User: What surface does this antibody Fv cover on its target, a YlxR domain-containing protein from Bacillota?

Target: MKKKTPPMRICVGCGELCNKKEMLRIVASPEGTIAIDRTGKAAGRGAYIEPKAECFETAYKAKRLERSLKRAVSADIYENLKAELGLNEAE

Starting Fv: VH: QVQLQQSGAELMNPGASVKISCKSTGYTFTDYYMEWVKQRPGHGLEWMGEIDPLDGNTNHNEKFKGKAIFTADASSNTAYMELSSLTSEDSAVYYCARESGFKNGGFDYWGQGTLVTVSA VL: DVLMTQTPLSLPVSLGDQASISCRSSQTLDLGPDDSSLEWYLQKPGQSPKLLIYKASNRASGVPDRVSGSGSGTDFTLKISRVEAEDLGVYYCFQDKPFPLTFGGGTKLEIK

Predicted complex (target, then binder):
Amino acid sequence: MKKKTPPMRICVGCGELCNKKEMLRIVASPEGTIAIDRTGKAAGRGAYIEPKAECFETAYKAKRLERSLKRAVSADIYENLKAELGLNEAE
Amino acid sequence: QVQLQQSGAELMNPGASVKISCKSTGYTFTDYYMEWVKQRPGHGLEWMGEIDPLDGNTNHNEKFKGKAIFTADASSNTAYMELSSLTSEDSAVYYCARESGFKNGGFDYWGQGTLVTVSA
Amino acid sequence: DVLMTQTPLSLPVSLGDQASISCRSSQTLDLGPDDSSLEWYLQKPGQSPKLLIYKASNRASGVPDRVSGSGSGTDFTLKISRVEAEDLGVYYCFQDKPFPLTFGGGTKLEIK
């Protein structure tokens, strides 16, 4: 009762509004560095993705991180994200 | 109905500061970025920057760093922009607008605008 | 920064005419096939801008079929098949691919 309704953000994979805290955050810092943000508190513009293979594949193929972060995203960032989601084993 | 209601027109002296409000209704305020846009006659529309109302993170057009400060108050569903050290170049209409997100695109709802006039 | 160049600056028409407005960007706005980060706004006199088209060709809610967008890469067009009085005002193109987000200079659609 003491907290507001959890905030929602669009999952860059499926395109649906999802609970922000149930997603992995990728952040573009003010300096332009892109990293996975495990704290949820890193400064910068965030993109969010559900921990699902289908969401990762869609985001990768359709360049959804680039669209959401408003800057180029390297293949290394996508590979790190795939590993963080545990998808190298589940493909 | 989504609505963004801005504070009224301001007549300001040079060197002063002004704070413009943008109150949101009809949607969950903290789910969307709030954008700020300047319109000066002869200069068209200029994107000034944005704020995530949930955590207060901001992104600025570099042109407006040091001129504009963005804040948000989730308890009142209100975003704010403060302009400092006003000069005649700051005389403009200022808009708040909601970012629609990547699924759609652009800014789907706009405030009515706030006229700021800086006297000579 | 991505420069957005609109032509013409002024477009005088008669009601019922077809109108066509060009927007060119200094960099590609494509993120993929049929996926361009280009929007169109209409600002009627005394009003705030209103979203017409997003992702180059998708009509926003409430926008009539006579208004359409097309193009890709660096070259985009807005067309109005039969101009009505409610279409008069200033049209802006806008890119939201990279920061800083940038608008075109505007095209005023007005009665001859």
């Amino acid at each position: 009762m003491k907290k507001k309704t959890p905030p929602m953000r669009i999952c860059v994979g499926c395109g649906e509004l999802c609970n922000k805290k149930e997603m992995l955050r990728i952040v573009a810092s003010p300096e332009g560095t892109i990293a996975i943000d495990r704290t949820g508190k890193a400064a910068g513009r965030g993109a969010y993705i559900e921990p699902k293979a289908e969401c990762f594949e869609t985001a990768y193929k359709a360049k959804r991180l680039e669209r959401s972060l408003k800057r180029a995203v390297s293949a290394d960032i996508y590979e790190n994200l795939k590993a963080e989601l545990g998808l190298n084993e589940a493909e | 109905q989504v609505q963004l209601q801005q504070s009224g027109a301001e007549l300001m002296n040079p060197g002063a500061s002004v704070k413009i409000s943008c109150k949101s209704t009809g949607y969950t305020f903290t789910d969307y970025y709030m954008e700020w846009v300047k319109q000066r006659p002869g200069h068209g529309l200029e994107w000034m920057g944005e704020i995530d109302p949930l955590d207060g993170n901001t992104n600025h057009n570099e042109k407006f760093k040091g001129k504009a400060i963005f804040t948000a108050d989730a308890s009142s569903n209100t975003a704010y922009m403060e302009l400092s050290s006003l000069t005649s170049e700051d005389s403009a209409v200022y808009y708040c607008a909601r970012e629609s997100g990547f699924k759609n695109g652009g800014f789907d709802y706009w405030g009515q605008g706030t006229l700021v006039t800086v006297s000579a | 920064d991505v420069l957005m160049t609109q032509t013409p600056l002024s477009l005088p028409v008669s009601l019922g005419d077809q109108a066509s407005i060009s927007c060119r960007s200094s960099q590609t706005l494509d993120l993929g096939p049929d996926d361009s980060s280009l929007e169109w706004y209409l600002q009627k006199p005394g009003q705030s801008p209103k979203l017409l088209i997003y992702k180059a060709s998708n009509r926003a809610s409430g926008v009539p079929d006579r208004v359409s967008g097309s193009g890709s890469g660096t070259d985009f067009t807005l067309k109005i098949s039969r101009v009505e009085a409610e279409d008069l005002g200033v049209y802006y193109c806008f890119q939201d691919k990279p920061f800083p987000l940038t608008f075109g200079g505007g095209t005023k659609l007005e009665i001859k």

Model: It covers a strongly basic face. The heavy-chain loops reach the target's Arg9, Arg45 and a patch around Ile10 and Val12, while the light-chain loops lie against its Arg67 and Lys70. Numbering is sequential along each chain. All structures and binding effects here are computed, not measured.

User: How does heavy-chain p.Tyr32Phe + light-chain p.Asp96Phe fare?

Model: This candidate is expected to reduce affinity, so the starting design remains the baseline. Heavy-chain position 32 has no stable contact either way. In CDR-L3, Phe96 lies against the target's Arg67 and Lys70, but Asp96's backbone hydrogen bond to Lys70 disappears, as does light-chain Phe99's contact with target Arg45. Neither substitution can be blamed individually.

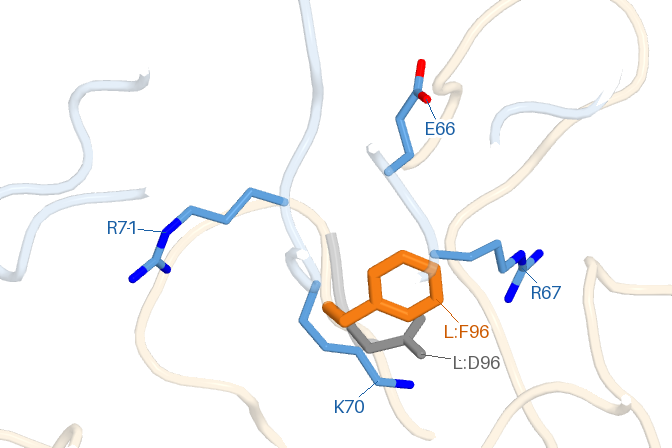
Light-chain p.Asp96Phe by target Arg67 and Lys70, with the old binder overlaid on the new pose, the old side chain gray, the new orange and target residues blue. Only one of the repeated predictions is pictured each time, with dashes for its possible hydrogen bonds; some don't hold up in repeat predictions, and the text doesn't count them.

User: What about heavy-chain p.Tyr33Asp, in CDR-H1?

Model: It is predicted to be severely damaging and is dropped. Tyr33 rests against the target's Arg45, whereas the aspartate variant cannot be placed reliably. A short carboxylate apparently cannot replace a broad ring here, even beside a positive charge.

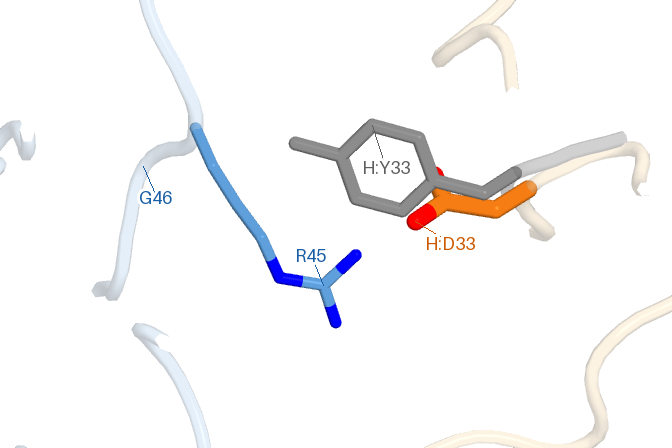
Heavy-chain p.Tyr33Asp overlaid on the earlier pose, with target Arg45 and Gly46.

User: And heavy-chain p.Phe102Leu, in CDR-H3?

Model: The prediction is that it is tolerated, without displacing the baseline. Leucine keeps phenylalanine's contacts with the target's Ile10, Val12, Arg64 and Arg67, losing those with Cys11 and Gly15. A smaller hydrophobic group seems to cover enough of this patch.

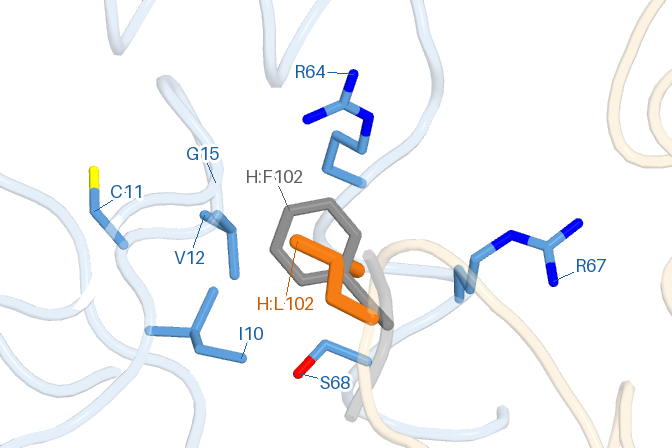
Heavy-chain p.Phe102Leu among target Ile10, Val12, Arg64 and Arg67.

User: What happens with light-chain p.Ser36Thr + p.Ser37Ala, in CDR-L1?

Model: The pair is expected to enhance affinity and becomes the baseline. Ser37's hydrogen bond to target Arg67 goes, and both new residues only graze that arginine. However, light-chain Asp96 gains a salt bridge to it, and light-chain Pro33 meets target Ala62. The benefit may come from these neighbours settling differently.

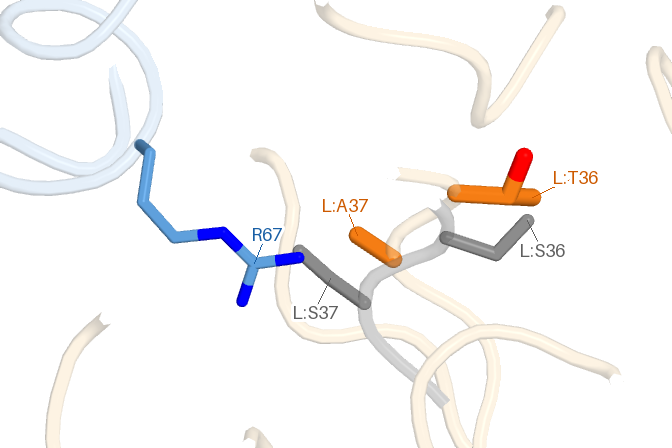
Light-chain p.Ser36Thr + p.Ser37Ala beside target Arg67.

User: How about heavy-chain p.Leu54Glu + light-chain p.Gly32Thr?

Model: By the model, this candidate is more likely to bind, and it takes over as the baseline. In CDR-H2, Leu54 lies against the target's Pro7, Arg9 and Lys20; glutamate keeps the Pro7 contact and forms a salt bridge with Lys20. Light-chain Thr32 rests on the target's helical Ala62 and Lys63, which glycine hardly reaches. Either change, or both, could account for the gain.

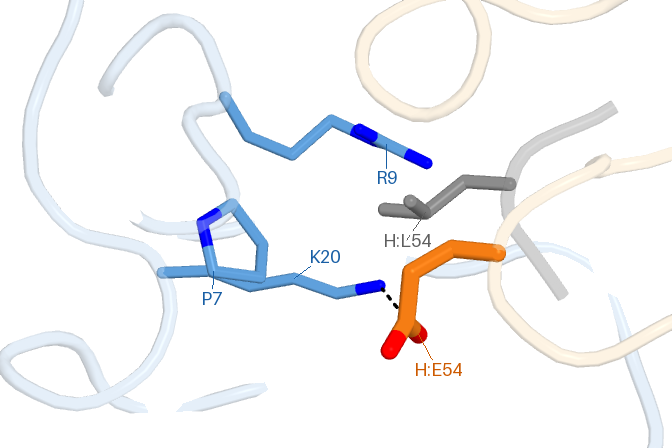
Heavy-chain p.Leu54Glu with target Pro7, Arg9 and Lys20.

User: What does heavy-chain p.Glu99Gln do in CDR-H3?

Model: It is predicted to be damaging, so Glu99 stays. The glutamate forms salt bridges with the target's Arg45 and Lys70, while glutamine offers just a hydrogen bond to Arg45. Their shapes are nearly identical, which points to the charge as what matters.

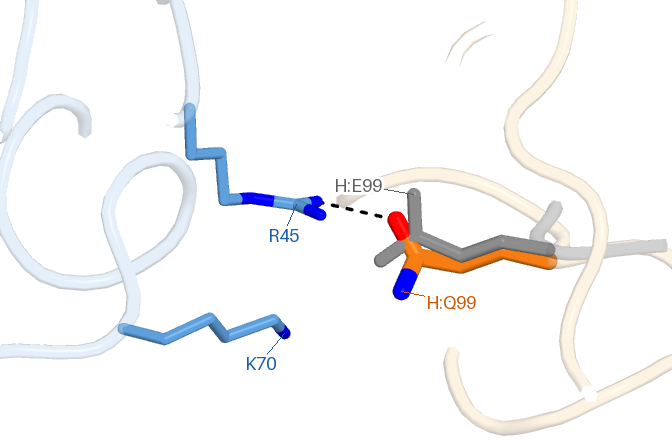
Heavy-chain p.Glu99Gln with target Arg45 and Lys70.

User: And heavy-chain p.Glu99Leu + light-chain p.Leu31Phe?

Model: This candidate is far less likely to bind, by the model, and is discarded. No dependable pose emerges to show what becomes of light-chain Leu31's contacts with the target's Glu66 and Arg67. Leucine at heavy-chain 99 can form neither salt bridges nor side-chain hydrogen bonds, making it a plausible cause, though the phenylalanine may contribute.

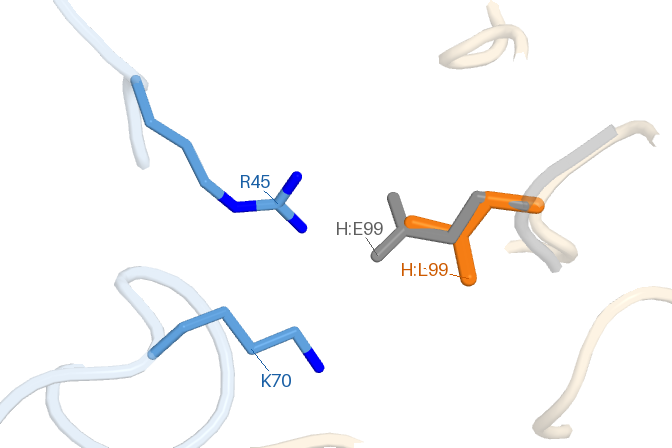
Heavy-chain p.Glu99Leu overlaid on the earlier pose, with target Arg45 and Lys70.

User: What comes of heavy-chain p.Lys103His + light-chain p.Asp96Val?

Model: Expected affinity is essentially unchanged, and the baseline stands. In CDR-H3, Lys103's hydrogen bond to the target's Gly15 backbone gives way to histidine bonding with and resting on target Arg64. Val96 keeps the backbone bond to target Lys70 but loses the links to Arg67, and heavy-chain Glu99 loses its Lys70 salt bridge. Either these losses are cheap or the histidine offsets them.

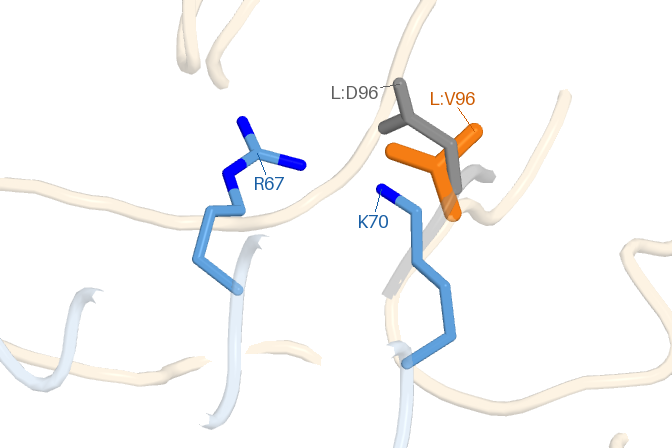
Light-chain p.Asp96Val with target Arg67 and Lys70.

User: How does light-chain p.Leu31Pro + p.Ala37Val compare?

Model: A large reduction in affinity is expected, and the pair is rejected. Pro31 gives up leucine's contacts with the target's Glu66 and Arg67, while Val37, like alanine, only brushes Arg67. Light-chain Thr32 also leaves target Ala62, and two CDR-L3 backbone hydrogen bonds to the target vanish. Proline may distort CDR-L1, although valine's share is unknown.

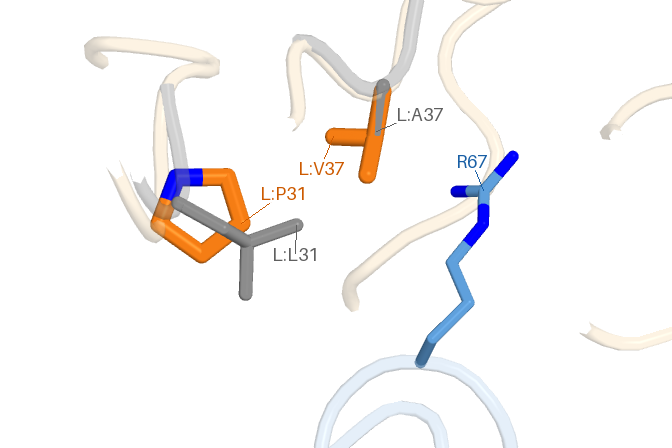
Light-chain p.Leu31Pro + p.Ala37Val near target Arg67, with the old binder overlaid on the new pose.

User: What about heavy-chain p.Phe102Leu + light-chain p.Asp96Ser?

Model: Together they are predicted to be damaging, so neither is kept. Leu102 again misses the target's Cys11 and Gly15. Ser96 trades the salt bridge with target Arg67 for a hydrogen bond, though light-chain Glu39 gains a bridge there. Leu102 alone and a candidate carrying neutral Val96 are both predicted to be tolerated, so small losses may be adding up; the contacts do not settle it.

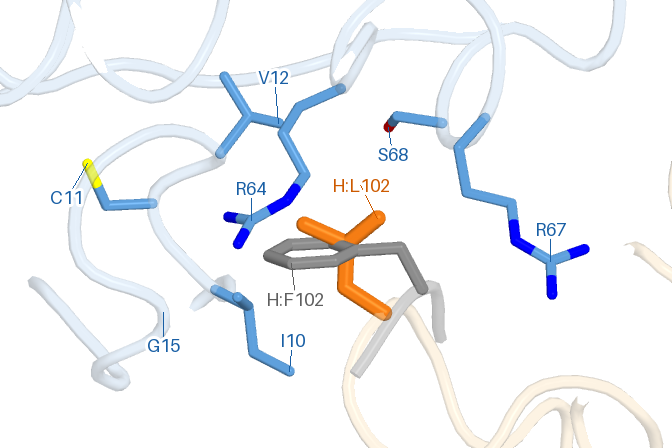
Heavy-chain p.Phe102Leu with target Ile10, Cys11, Val12 and Gly15.

User: And light-chain p.Asp96Glu by itself?

Model: It is predicted to be tolerated, and the baseline keeps Asp96. The longer acid forms salt bridges with both the target's Arg67 and Lys70 and retains the Lys70 backbone bond, but loses the one to Arg67. An extra salt bridge need not bring a net gain.

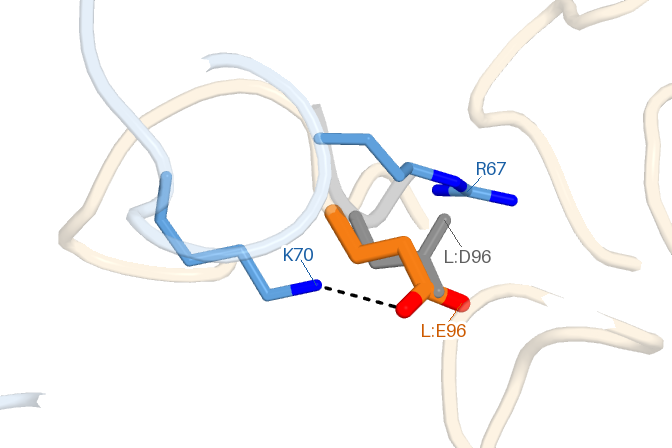
Light-chain p.Asp96Glu with target Arg67 and Lys70.

User: Where does light-chain p.Leu31Phe + p.Ala37Ile land?

Model: The model makes it less likely to bind than the baseline, which stays. Phe31 preserves the contacts with the target's Glu66 and Arg67, and Ile37 now presses on Arg67. Yet light-chain Asp96 loses its bonds to that arginine, and light-chain Lys55 comes close to it, positive against positive. The added bulk may push Arg67 into poorer surroundings.

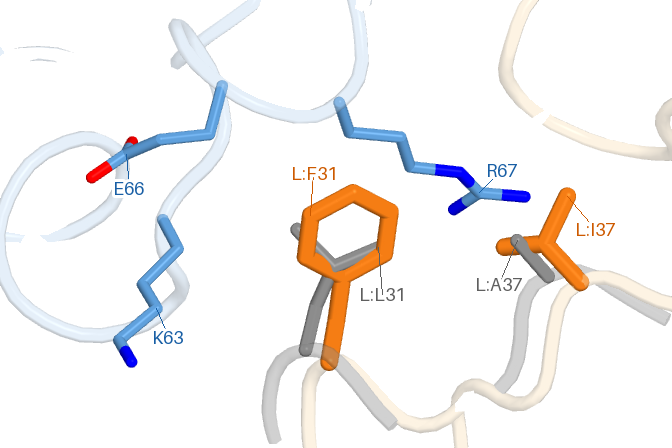
Light-chain p.Leu31Phe + p.Ala37Ile with target Lys63, Glu66 and Arg67.

User: What is the effect of heavy-chain p.Glu50Gln + light-chain p.Ala37Gln?

Model: This pair is expected to reduce affinity sharply and is set aside. In CDR-H2, Glu50's salt bridge with target Arg45 becomes a hydrogen bond. Gln37 bonds to target Arg67, but light-chain Asp96 again lets go of it as light-chain Lys55 approaches. Heavy-chain Glu99 also loses target Lys70. Lost charge and crowding could both contribute.

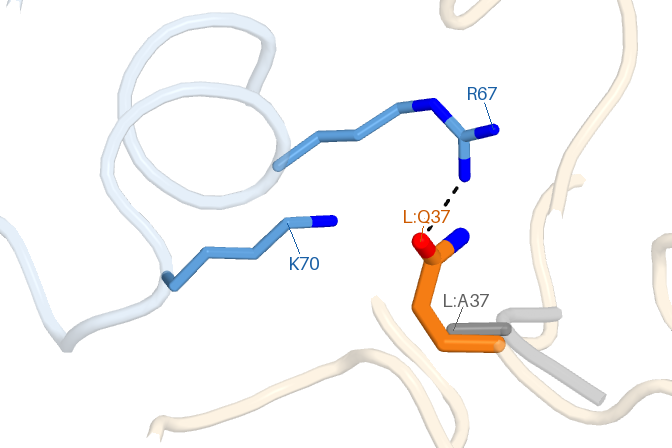
Light-chain p.Ala37Gln with target Arg67 and Lys70.

User: How about heavy-chain p.Thr30Met + light-chain p.Phe99Tyr?

Model: The combination is predicted to be damaging, leaving the baseline in place. In CDR-H1, Met30 keeps threonine's backbone hydrogen bond to target Arg9. In CDR-L3, Tyr99 still lies against the target's Arg45 and Lys70, adding a hydrogen bond to Arg45 and a contact with Arg71. Phe99's backbone bond to Lys70 goes, as does light-chain Asp96's to Arg67. These mixed changes leave the cause unclear.

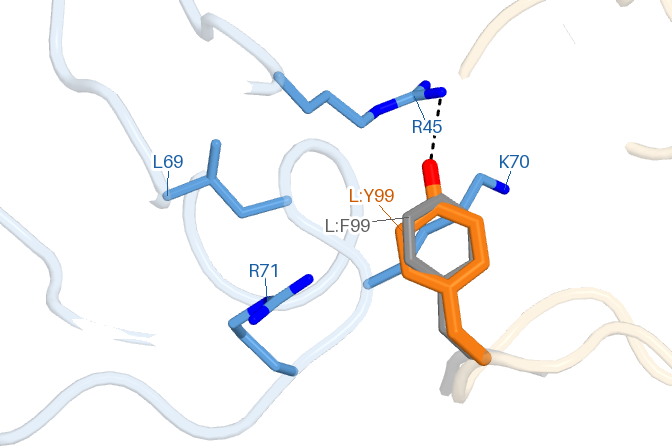
Light-chain p.Phe99Tyr with target Arg45, Lys70 and Arg71.

User: And heavy-chain p.Asp31Leu, in CDR-H1?

Model: It is predicted to be advantageous and becomes the baseline. Asp31 touches the target's Met8 and hydrogen-bonds to its backbone and to Arg9. Leucine gives up those bonds to rest on the target's Met8 and Leu17, a better chemical match for two hydrophobic side chains. Heavy-chain Thr30 loses its bond to Arg9, but heavy-chain Glu54 and Asp55 gain salt bridges there, which probably helps too.

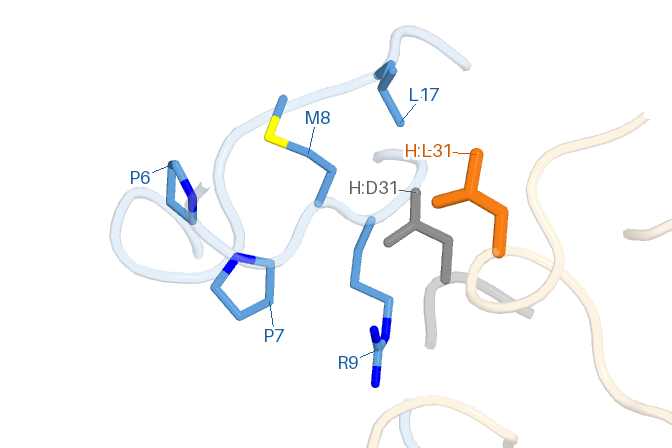
Heavy-chain p.Asp31Leu with target Met8, Arg9 and Leu17.

User: Which design is best overall?

Model: That latest baseline, which carries heavy-chain p.Asp31Leu + p.Leu54Glu and light-chain p.Gly32Thr + p.Ser36Thr + p.Ser37Ala. By the model, it is far more likely to bind than the starting Fv, and its interface is predicted with confidence.

Final Fv: VH: QVQLQQSGAELMNPGASVKISCKSTGYTFTLYYMEWVKQRPGHGLEWMGEIDPEDGNTNHNEKFKGKAIFTADASSNTAYMELSSLTSEDSAVYYCARESGFKNGGFDYWGQGTLVTVSA VL: DVLMTQTPLSLPVSLGDQASISCRSSQTLDLTPDDTALEWYLQKPGQSPKLLIYKASNRASGVPDRVSGSGSGTDFTLKISRVEAEDLGVYYCFQDKPFPLTFGGGTKLEIK

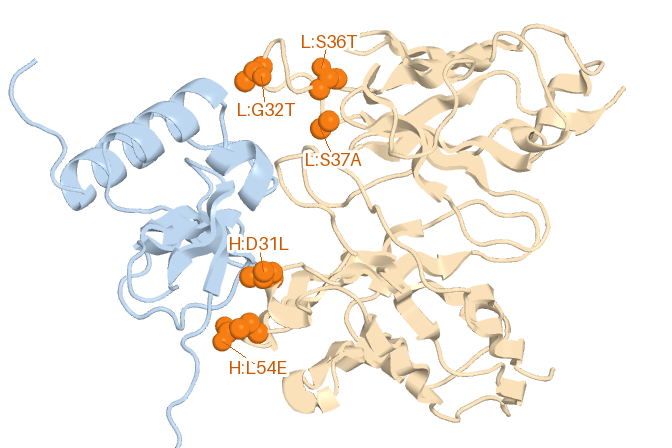
The whole final complex, with the target pale blue, the binder pale orange and side chains that differ from the start as orange spheres.

User: So what does this target want from a binder?

Model: The predictions favor acids facing its basic residues: heavy-chain Glu50 and Glu99 at target Arg45, heavy-chain Asp52, Glu54 and Asp55 around target Arg9 and Lys20, and light-chain Asp35 and an acid at 96 by target Arg67. The evidence is clearest for Glu99, while position 96 is more permissive.

They also favor hydrophobic contact: heavy-chain Tyr33 and light-chain Phe99 against target Arg45, phenylalanine or leucine at heavy-chain 102 over target Ile10 and Val12, and heavy-chain Leu31 on target Met8 and Leu17. Along the target's helix, the preferred light-chain residues are Leu31, Thr32 and a small Ala37.

Avoid neutralizing the acids at target Arg45 or swapping heavy-chain Tyr33's ring for aspartate. Proline at light-chain 31 and larger side chains at light-chain 37 also look unfavorable, though that evidence comes only from paired substitutions.